# Changing a minibinder against a Marinitoga Mut7-C protein

The target is a Mut7-C RNAse domain-containing protein from Marinitoga, possibly just one domain of it.

Target sequence: MNEFCFILDATLGKLAQKIRILGFNAMYFNNITYEELEIFISKNSNCIVLTRNRKFYEKLKEKYDILFIKSDLWRAQLRFVVKKLNLKLINLKIFSRCIICNSQLVKVKKENYKDIIPDHVYRTCDEYSYCEKCQKIYWHGTHVEHVLCDLREIFKE

Starting binder: NNQKDSEKYMIEAITIINQKRDQIEEHKDDKAAVKEILKEMMEKLEVLREKDEDVYEFAAEFVREFEALYQ

Co-folded model of the target and the binder:
């Protein structure tokens, strides 16, 4: 069900984080040239490209799946992507992907990670995920509160 | 009716959805089992209706999307 992958340029760093919170593969490039990015896109042509660069969009729109993102506000950006691609709630895998490195998270048992979980979190939260690459524990509320609060508006017709 | 309570109920809803999605994925070839899991999902989410109706409506839409897939 979570089939979408995204390629985002440096103009969309915050959007990339939000897309990862929704559980999608979001490849973000902060310091790549557009020439290098175009080469990367050609090798990953099944992914949807997101950019605020009009010139780059116009260059590639006939060859690749690419969306021009007009707004500089992440909520408007995310809503535009959701509506343009007709994303449904069933496509989401919230809590499944690391916002830092884009790796898939592994579900873990809290008993095995007690020494890195804050005590008040350990007592109140039962579901935990772990990023092996970043060595970081995630629980409900770690990085998703803003997206969760806005999720209804983002998916609202 | 404060925003922190609404966040709490949204987290509860997503927790239920994630747990039941995992169960559905385990039984995706058994339509009768998926139907029972969706019924259980809706039963667990129903308690949210009186706590935060907007959160409940979000979660109910999720269930309806799953039901449409498995008709």
């Amino acid at each position: 069900m979570n089939e979408f992958c995204f390629i985002l340029d440096a103009t969309l760093g915050k959007l990339a984080q939000k897309i990862r919170i929704l559980g999608f593969n979001a490849m973000y490039f902060n310091n790549i040239t557009y020439e290098e990015l175009e080469i990367f896109i050609s090798k990953n042509s099944n992914c949807i490209v997101l950019t605020r660069n009009r010139k780059f969009y116009e260059k590639l729109k006939e060859k690749y799946d690419i969306l021009f993102i007009k707004s500089d506000l992440w909520r408007a950006q995310l809503r535009f992507v959701v509506k343009k691609l007709n994303l449904k709630l069933i496509n989401l895998k919230i809590f499944s992907r690391c916002i830092i490195c884009n790796s898939q998270l592994v579900k873990v048992k809290k008993e095995n990670y007690k020494d890195i979980i804050p005590d008040h979190v350990y007592r109140t939260c039962d579901e935990y995920s772990y990023c092996e690459k970043c060595q970081k524990i995630y629980w409900h509320g770690t990085h998703v509160e803003h997206v969760l609060c806005d999720l209804r508006e983002i998916f609202k017709e | 009716n404060n925003q922190k309570d609404s966040e709490k109920y949204m987290i509860e809803a997503i927790t239920i959805i994630n747990q039941k999605r995992d169960q559905i994925e385990e039984h995706k070839d058994d339509k009768a089992a998926v139907k029972e899991i969706l019924k259980e999902m809706m039963e667990k989410l129903e308690v949210l209706r009186e706590k935060d109706e907007d959160v409940y409506e979000f979660a109910a839409e999720f269930v309806r999307e799953f039901e449409a897939l498995y008709q």

None of these binders has been made or tested, so every structure and binding effect is a prediction.

## 1. Phe58Leu

Q: Phe58, in the binder's third helix, rests against the target's Leu89, Leu151 and Arg152. What does Phe58Leu do?

A: It is predicted to be harmless, and the starting design remains the incumbent. The binder shifts, with Leu58 touching the target's Leu89 and Phe155. A smaller hydrophobic side chain apparently serves about as well.

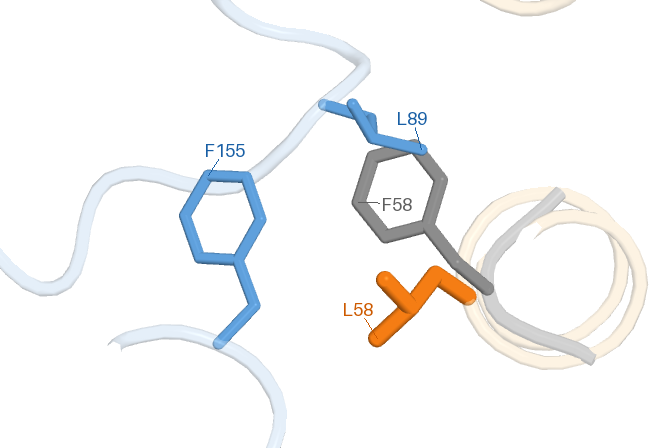
Phe58Leu near the target's Leu89 and Phe155, with the old binder laid onto the new pose, the old side chain gray, the new one orange and target residues blue. In every panel, a dashed line is a polar contact in that particular model; some don't hold up in repeat predictions, and the text doesn't count them.

## 2. Ser6Phe

Q: Ser6, in the binder's first helix, only grazes the target's Arg152. How does Ser6Phe fare?

A: It ranks level with the incumbent and is set aside. The ring reaches the target's Cys149, but that extra contact seems to add little.

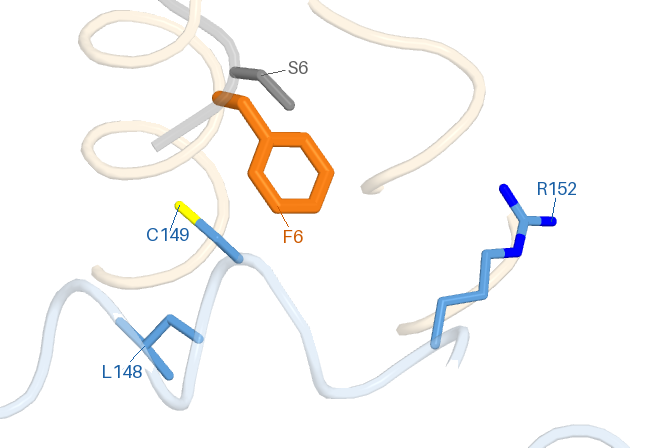
Ser6Phe with the target's Leu148, Cys149 and Arg152.

## 3. Met10Val

Q: One turn along, the binder's Met10 brushes the target's Leu148 and Arg152. What happens with Met10Val?

A: The mutant scores far below the incumbent and is dropped. It cannot be placed reliably on the target, which the light contacts of Met10 do not explain. Short, branched valine may support the helix less well than methionine.

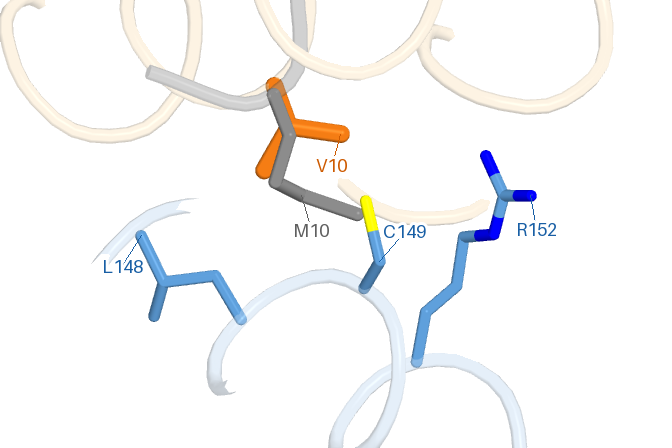
Met10Val with the target's Leu148, Cys149 and Arg152.

## 4. Glu7Tyr + Asp54Tyr

Q: Glu7, in the first helix, touches the target's Cys149 and sits near its similarly charged Glu145. Asp54, in the third, forms a salt bridge with the target's Arg152. What comes of Glu7Tyr + Asp54Tyr?

A: The pair is predicted to be neutral, so the incumbent stays. Tyr7 hydrogen-bonds to the backbone of the target's Gly141 and lies against its Glu145 and Leu148. Tyr54 still touches Arg152 but cannot form a salt bridge, so gains and losses may cancel.

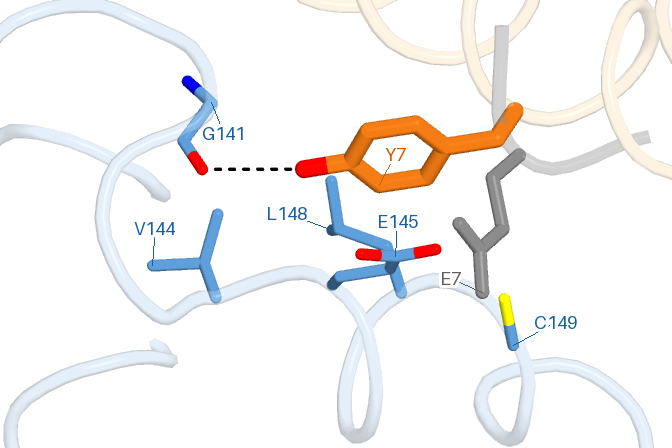
Glu7Tyr with the target's Gly141, Val144, Glu145, Leu148 and Cys149.

## 5. Asp54Glu + Phe62Glu

Q: In the binder's third helix, Asp54 pairs with the target's Arg152, and Phe62 leans on its Leu89 and Ile90. How does Asp54Glu + Phe62Glu compare?

A: This is a predicted gain, and the mutant becomes the incumbent. Glu54 keeps the salt bridge, while Glu62 touches the target's Lys88 and Leu89 and hydrogen-bonds to the Leu89 backbone. The binder shifts, bringing its Met10 and Ile14 against Leu89 too. The new bond may anchor this arrangement, though neither change can be credited alone.

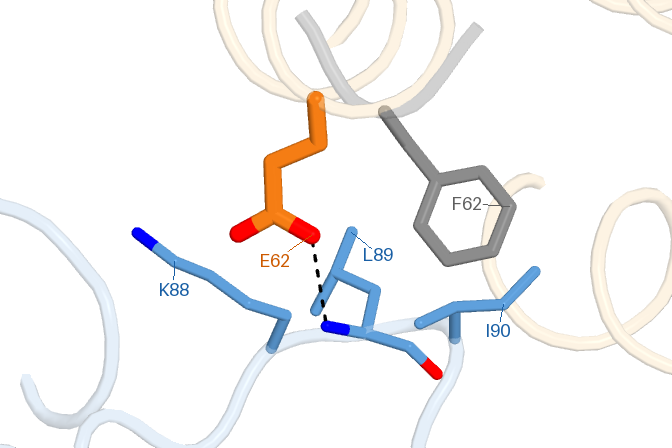
Phe62Glu with the target's Lys88, Leu89 and Ile90, the old binder laid onto the new pose.

## 6. Ile14Arg + Val55Ile

Q: Ile14, in the first helix, nestles among the target's Leu89, Leu92 and Ile94, and Val55, in the third, touches its Arg152. Where does Ile14Arg + Val55Ile rank?

A: Far lower than the incumbent, which stays. No dependable binding pose emerges. Forcing a charge into a hydrophobic patch is the likely cost, although Ile55 could contribute.

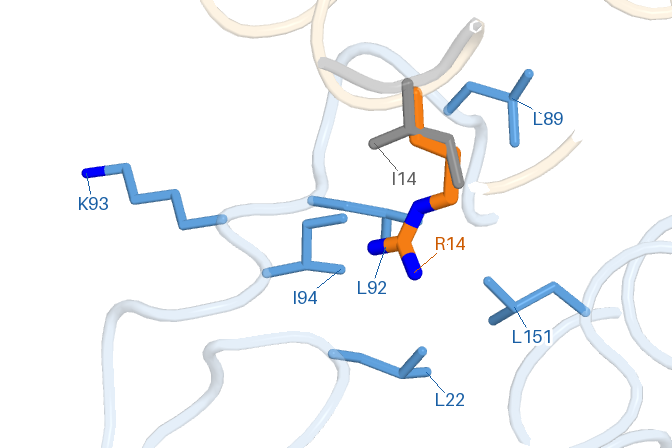
Ile14Arg laid onto the earlier pose, with the target's Leu22, Leu89, Leu92, Lys93, Ile94 and Leu151.

## 7. Ile11Thr + Ile14Tyr

Q: The binder's Ile11 meets the target's Phe95 and Val147, one turn from Ile14 and its hydrophobic patch. What does Ile11Thr + Ile14Tyr do?

A: It is predicted to be very harmful and is discarded. The binder's placement is again uncertain. Threonine offers less hydrophobic surface and tyrosine may be too bulky, and either could be responsible.

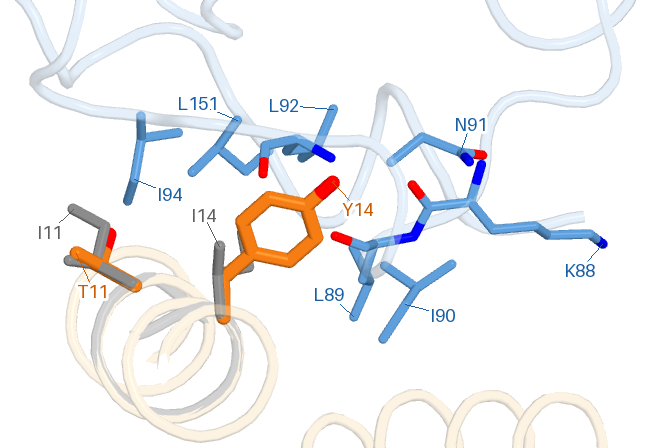
Ile14Tyr and Ile11Thr laid onto the earlier pose, with target residues including Leu89, Leu92, Ile94 and Leu151.

## 8. Ser6Asp + Glu62Tyr

Q: The binder's Ser6 skims the target's Arg152, while Glu62 touches the target's Lys88 and bonds to its Leu89 backbone. What follows from Ser6Asp + Glu62Tyr?

A: The mutant scores below the incumbent and is not kept. Asp6 just reaches the target's Cys149, and Tyr62 lies on its Leu89 and Ile90 without the hydrogen bond. The binder shifts, and its Met10, Ile14 and Ile17 leave Leu89. A ring at position 62 may undo the earlier rearrangement, but this pair cannot establish that.

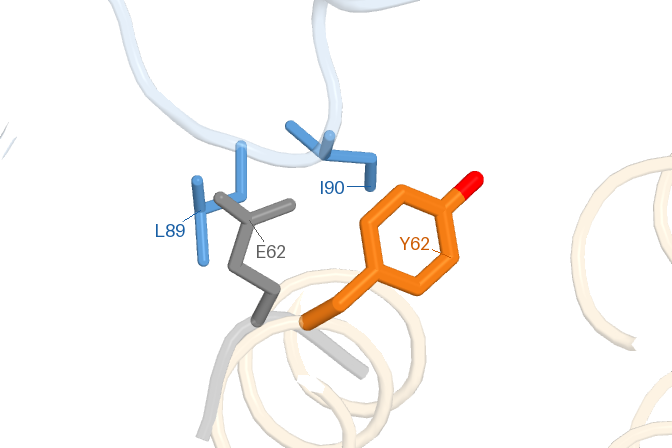
Glu62Tyr with the target's Leu89 and Ile90, the old binder laid onto the new pose.

## 9. Glu7Ile

Q: The binder's Glu7 now hydrogen-bonds to the backbone of the target's Cys149, Asp150 and Leu151. What is the effect of Glu7Ile?

A: A large predicted loss, so Glu7 stays. Ile7 touches the target's Leu148 and Cys149, but its side chain cannot hydrogen-bond. This pose probably needs a polar group here, and even the tyrosine tolerated earlier bonded to the target's backbone.

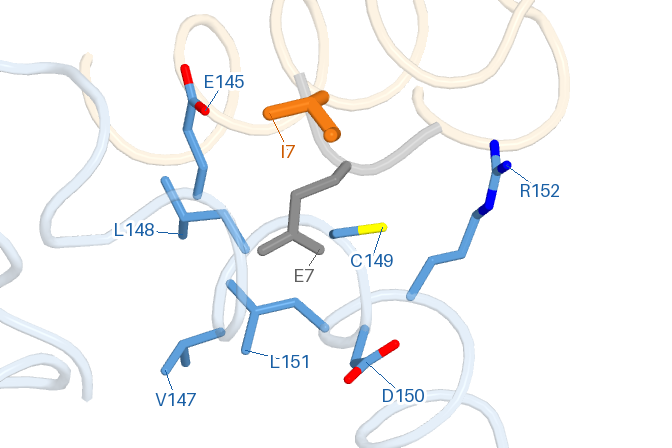
Glu7Ile with the target's Glu145 and the stretch from Val147 to Arg152.

## 10. Ser6Asp

Q: The binder's Ser6 still lies at the fringe of the target's Arg152. How does Ser6Asp do alone?

A: It is predicted to be helpful and is carried forward. Asp6 makes only glancing contact with Arg152, but the binder's Lys4 now reaches the target's Glu145, and its Glu54 gains a salt bridge with the target's Lys156. Negative charge may suit this basic neighborhood. The result also points to Tyr62 as the liability in mutant 8.

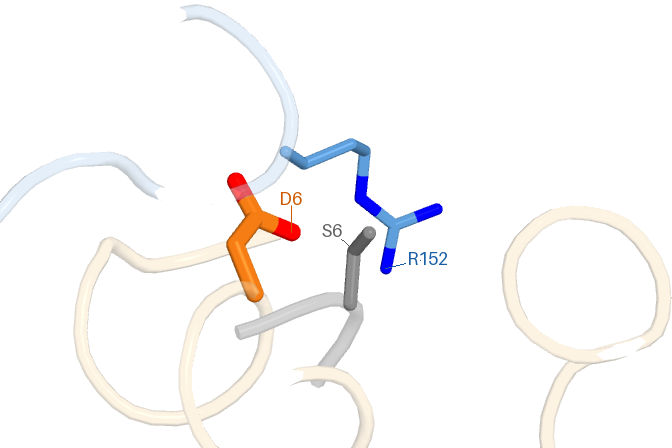
Ser6Asp with the target's Arg152.

## 11. Lys8Ser + Glu62Asp

Q: Lys8, in the first helix, touches the target's Thr142, and Glu62, in the third, holds its Lys88 and Leu89. What about Lys8Ser + Glu62Asp?

A: The pair ranks far lower, leaving the incumbent in place. Asp62 keeps those contacts, including the backbone bond, but Ser8 finds no lasting partner. The binder's Glu7 also loses the target's Leu148 and Cys149, and its Ile11 loses the target's Ile94. Either shortened side chain might unsettle the first helix's fit.

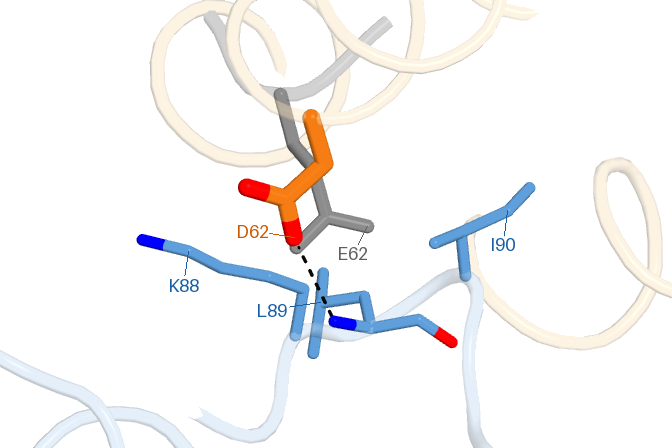
Glu62Asp with the target's Lys88, Leu89 and Ile90.

## 12. Asp6Phe + Asn18Ala

Q: In the first helix, Asp6 grazes the target's Arg152, and Asn18 hydrogen-bonds to the backbone of its Leu89 and Leu92. How does Asp6Phe + Asn18Ala score?

A: Far below the incumbent, and it is dropped. No trustworthy pose is found. Phe6 was harmless in the starting design, so suspicion falls on alanine's inability to make those bonds, though losing the helpful Asp6 may add to the damage.

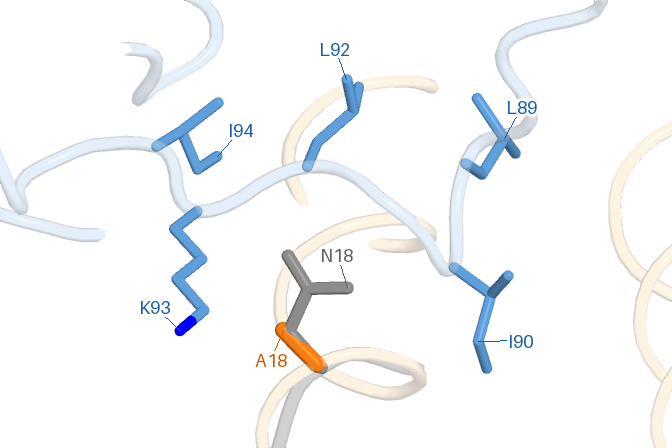
Asn18Ala laid onto the earlier pose, with the target's Leu89, Ile90, Leu92, Lys93 and Ile94.

## 13. Ala33Lys

Q: Ala33, in the binder's second helix, has no persistent contact with the target. Does Ala33Lys matter?

A: It is predicted to be harmful, so alanine stays. Lys33 also sits clear of the target, while the binder's Lys4 loses the target's Glu145. The contacts offer no clear explanation.

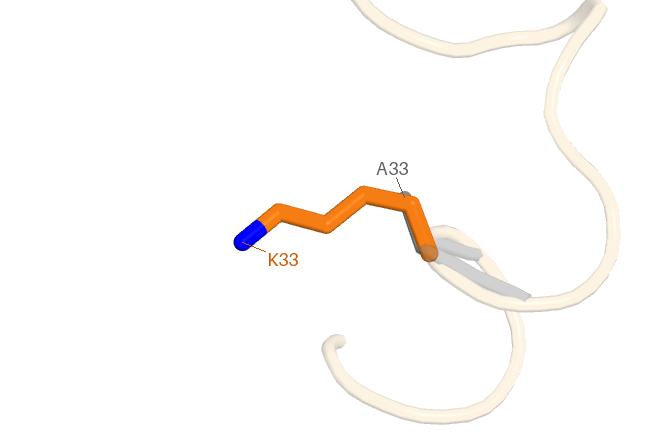
Ala33Lys, the old binder laid onto the new pose, with no target residue close enough to draw.

## 14. Arg21Glu

Q: Arg21, in the first helix, touches the target's Met1, Ile90 and Lys93 and bonds to the backbone of its Ile90 and Leu92. What does Arg21Glu bring?

A: A large predicted loss, and the incumbent holds. The binder adopts a different pose, with Glu21 touching the target's Leu73 and forming a salt bridge with its Arg75. Arginine can donate hydrogen bonds to backbone oxygens and charged glutamate cannot, which probably costs the original pose an anchor.

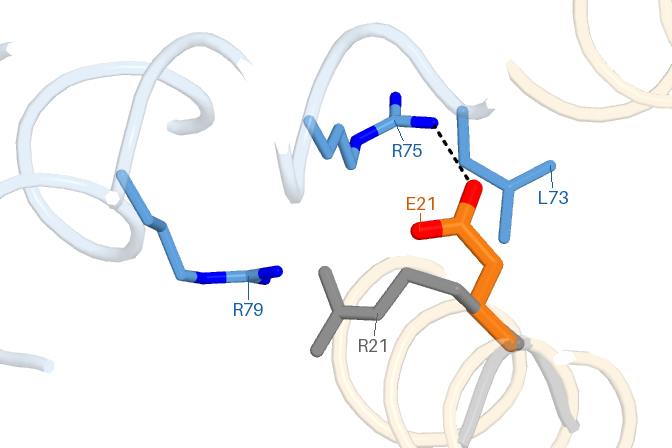
Arg21Glu with the target's Leu73, Arg75 and Arg79, the old binder laid onto the new pose.

## 15. Gln3Met + Phe58Trp

Q: Gln3, early in the first helix, hydrogen-bonds to the target's Asp150, and Phe58, in the third, rests on its Leu89 and Phe155. Where does Gln3Met + Phe58Trp land?

A: It ranks far lower and is not kept. Met3 loses the bond, and Trp58 extends to the target's Arg152 and Lys156. The binder's Glu7 trades its backbone bonds to the target's Cys149 and Asp150 for interactions with Arg152. The larger ring may disturb that network, but the two changes cannot be separated.

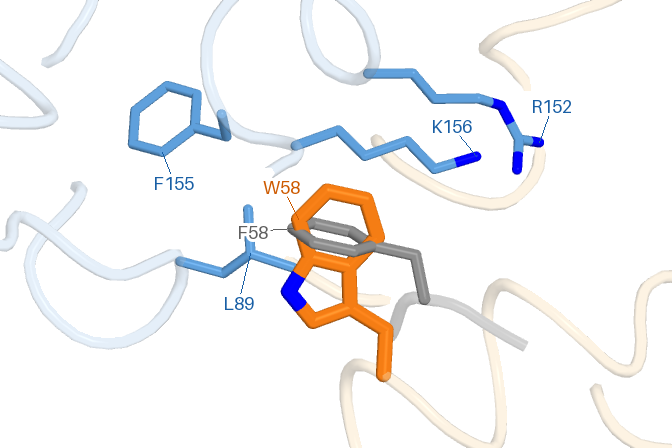
Phe58Trp with the target's Leu89, Arg152, Phe155 and Lys156.

## 16. Gln3Glu + Asp52His

Q: The binder's Gln3 bonds to the target's Asp150, and Asp52, in a binder loop, forms a salt bridge with the target's Arg152. What does Gln3Glu + Asp52His do?

A: It scores above the incumbent and replaces it. Both interactions disappear, as Glu3 has no stable partner and His52 merely brushes Arg152. The binder's Glu7, however, exchanges its bond to the target's Asp150, a like charge, for bonds to its His146 and Leu148 backbone. That rearrangement may explain the gain, with neither change isolated.

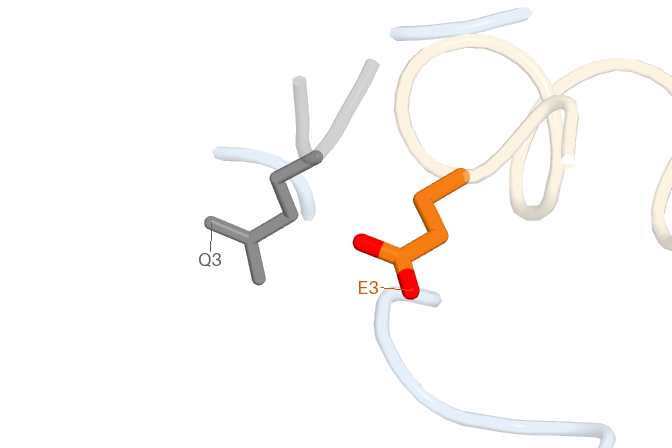
Gln3Glu, the old binder laid onto the new pose, with no target residue close enough to draw.

## What this target wants

The best design carries Gln3Glu + Ser6Asp + Asp52His + Asp54Glu + Phe62Glu. It ranks far higher than the start, with a confidently predicted interface.

Final binder: NNEKDDEKYMIEAITIINQKRDQIEEHKDDKAAVKEILKEMMEKLEVLREKHEEVYEFAAEEVREFEALYQ

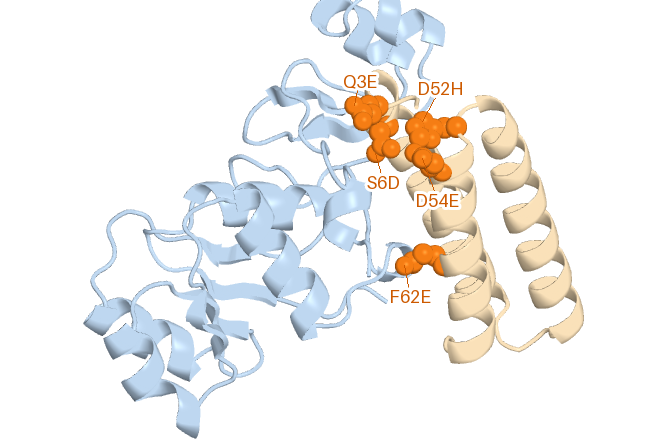
The final complex, target pale blue and binder pale orange, with side chains that differ from the start as orange spheres.

The predictions favor a hydrophobic stripe along the binder's first helix. Met10, Ile11, Ile14 and Ile17 cover a target surface that includes Leu89, Leu92, Ile94, Phe95 and Leu148. From the third helix, Phe58 meets the target's Leu89 and Phe155, and leucine was tolerated there in the starting design.

Around that core, they favor polar side chains that bond to the target's backbone. The binder's Glu7 holds the target's Leu148 and Cys149, while Asn18, Arg21 and Glu62 hold the stretch from Leu89 to Leu92. The binder's acidic Asp6 and Glu54 both end up in salt bridges with the target's Arg152.

The clearest changes to avoid are valine at binder position 10, isoleucine at 7 and glutamate at 21, with a smaller predicted penalty for lysine at 33. Paired changes also caution against arginine or tyrosine at 14, alanine at 18, tryptophan at 58 and tyrosine at 62.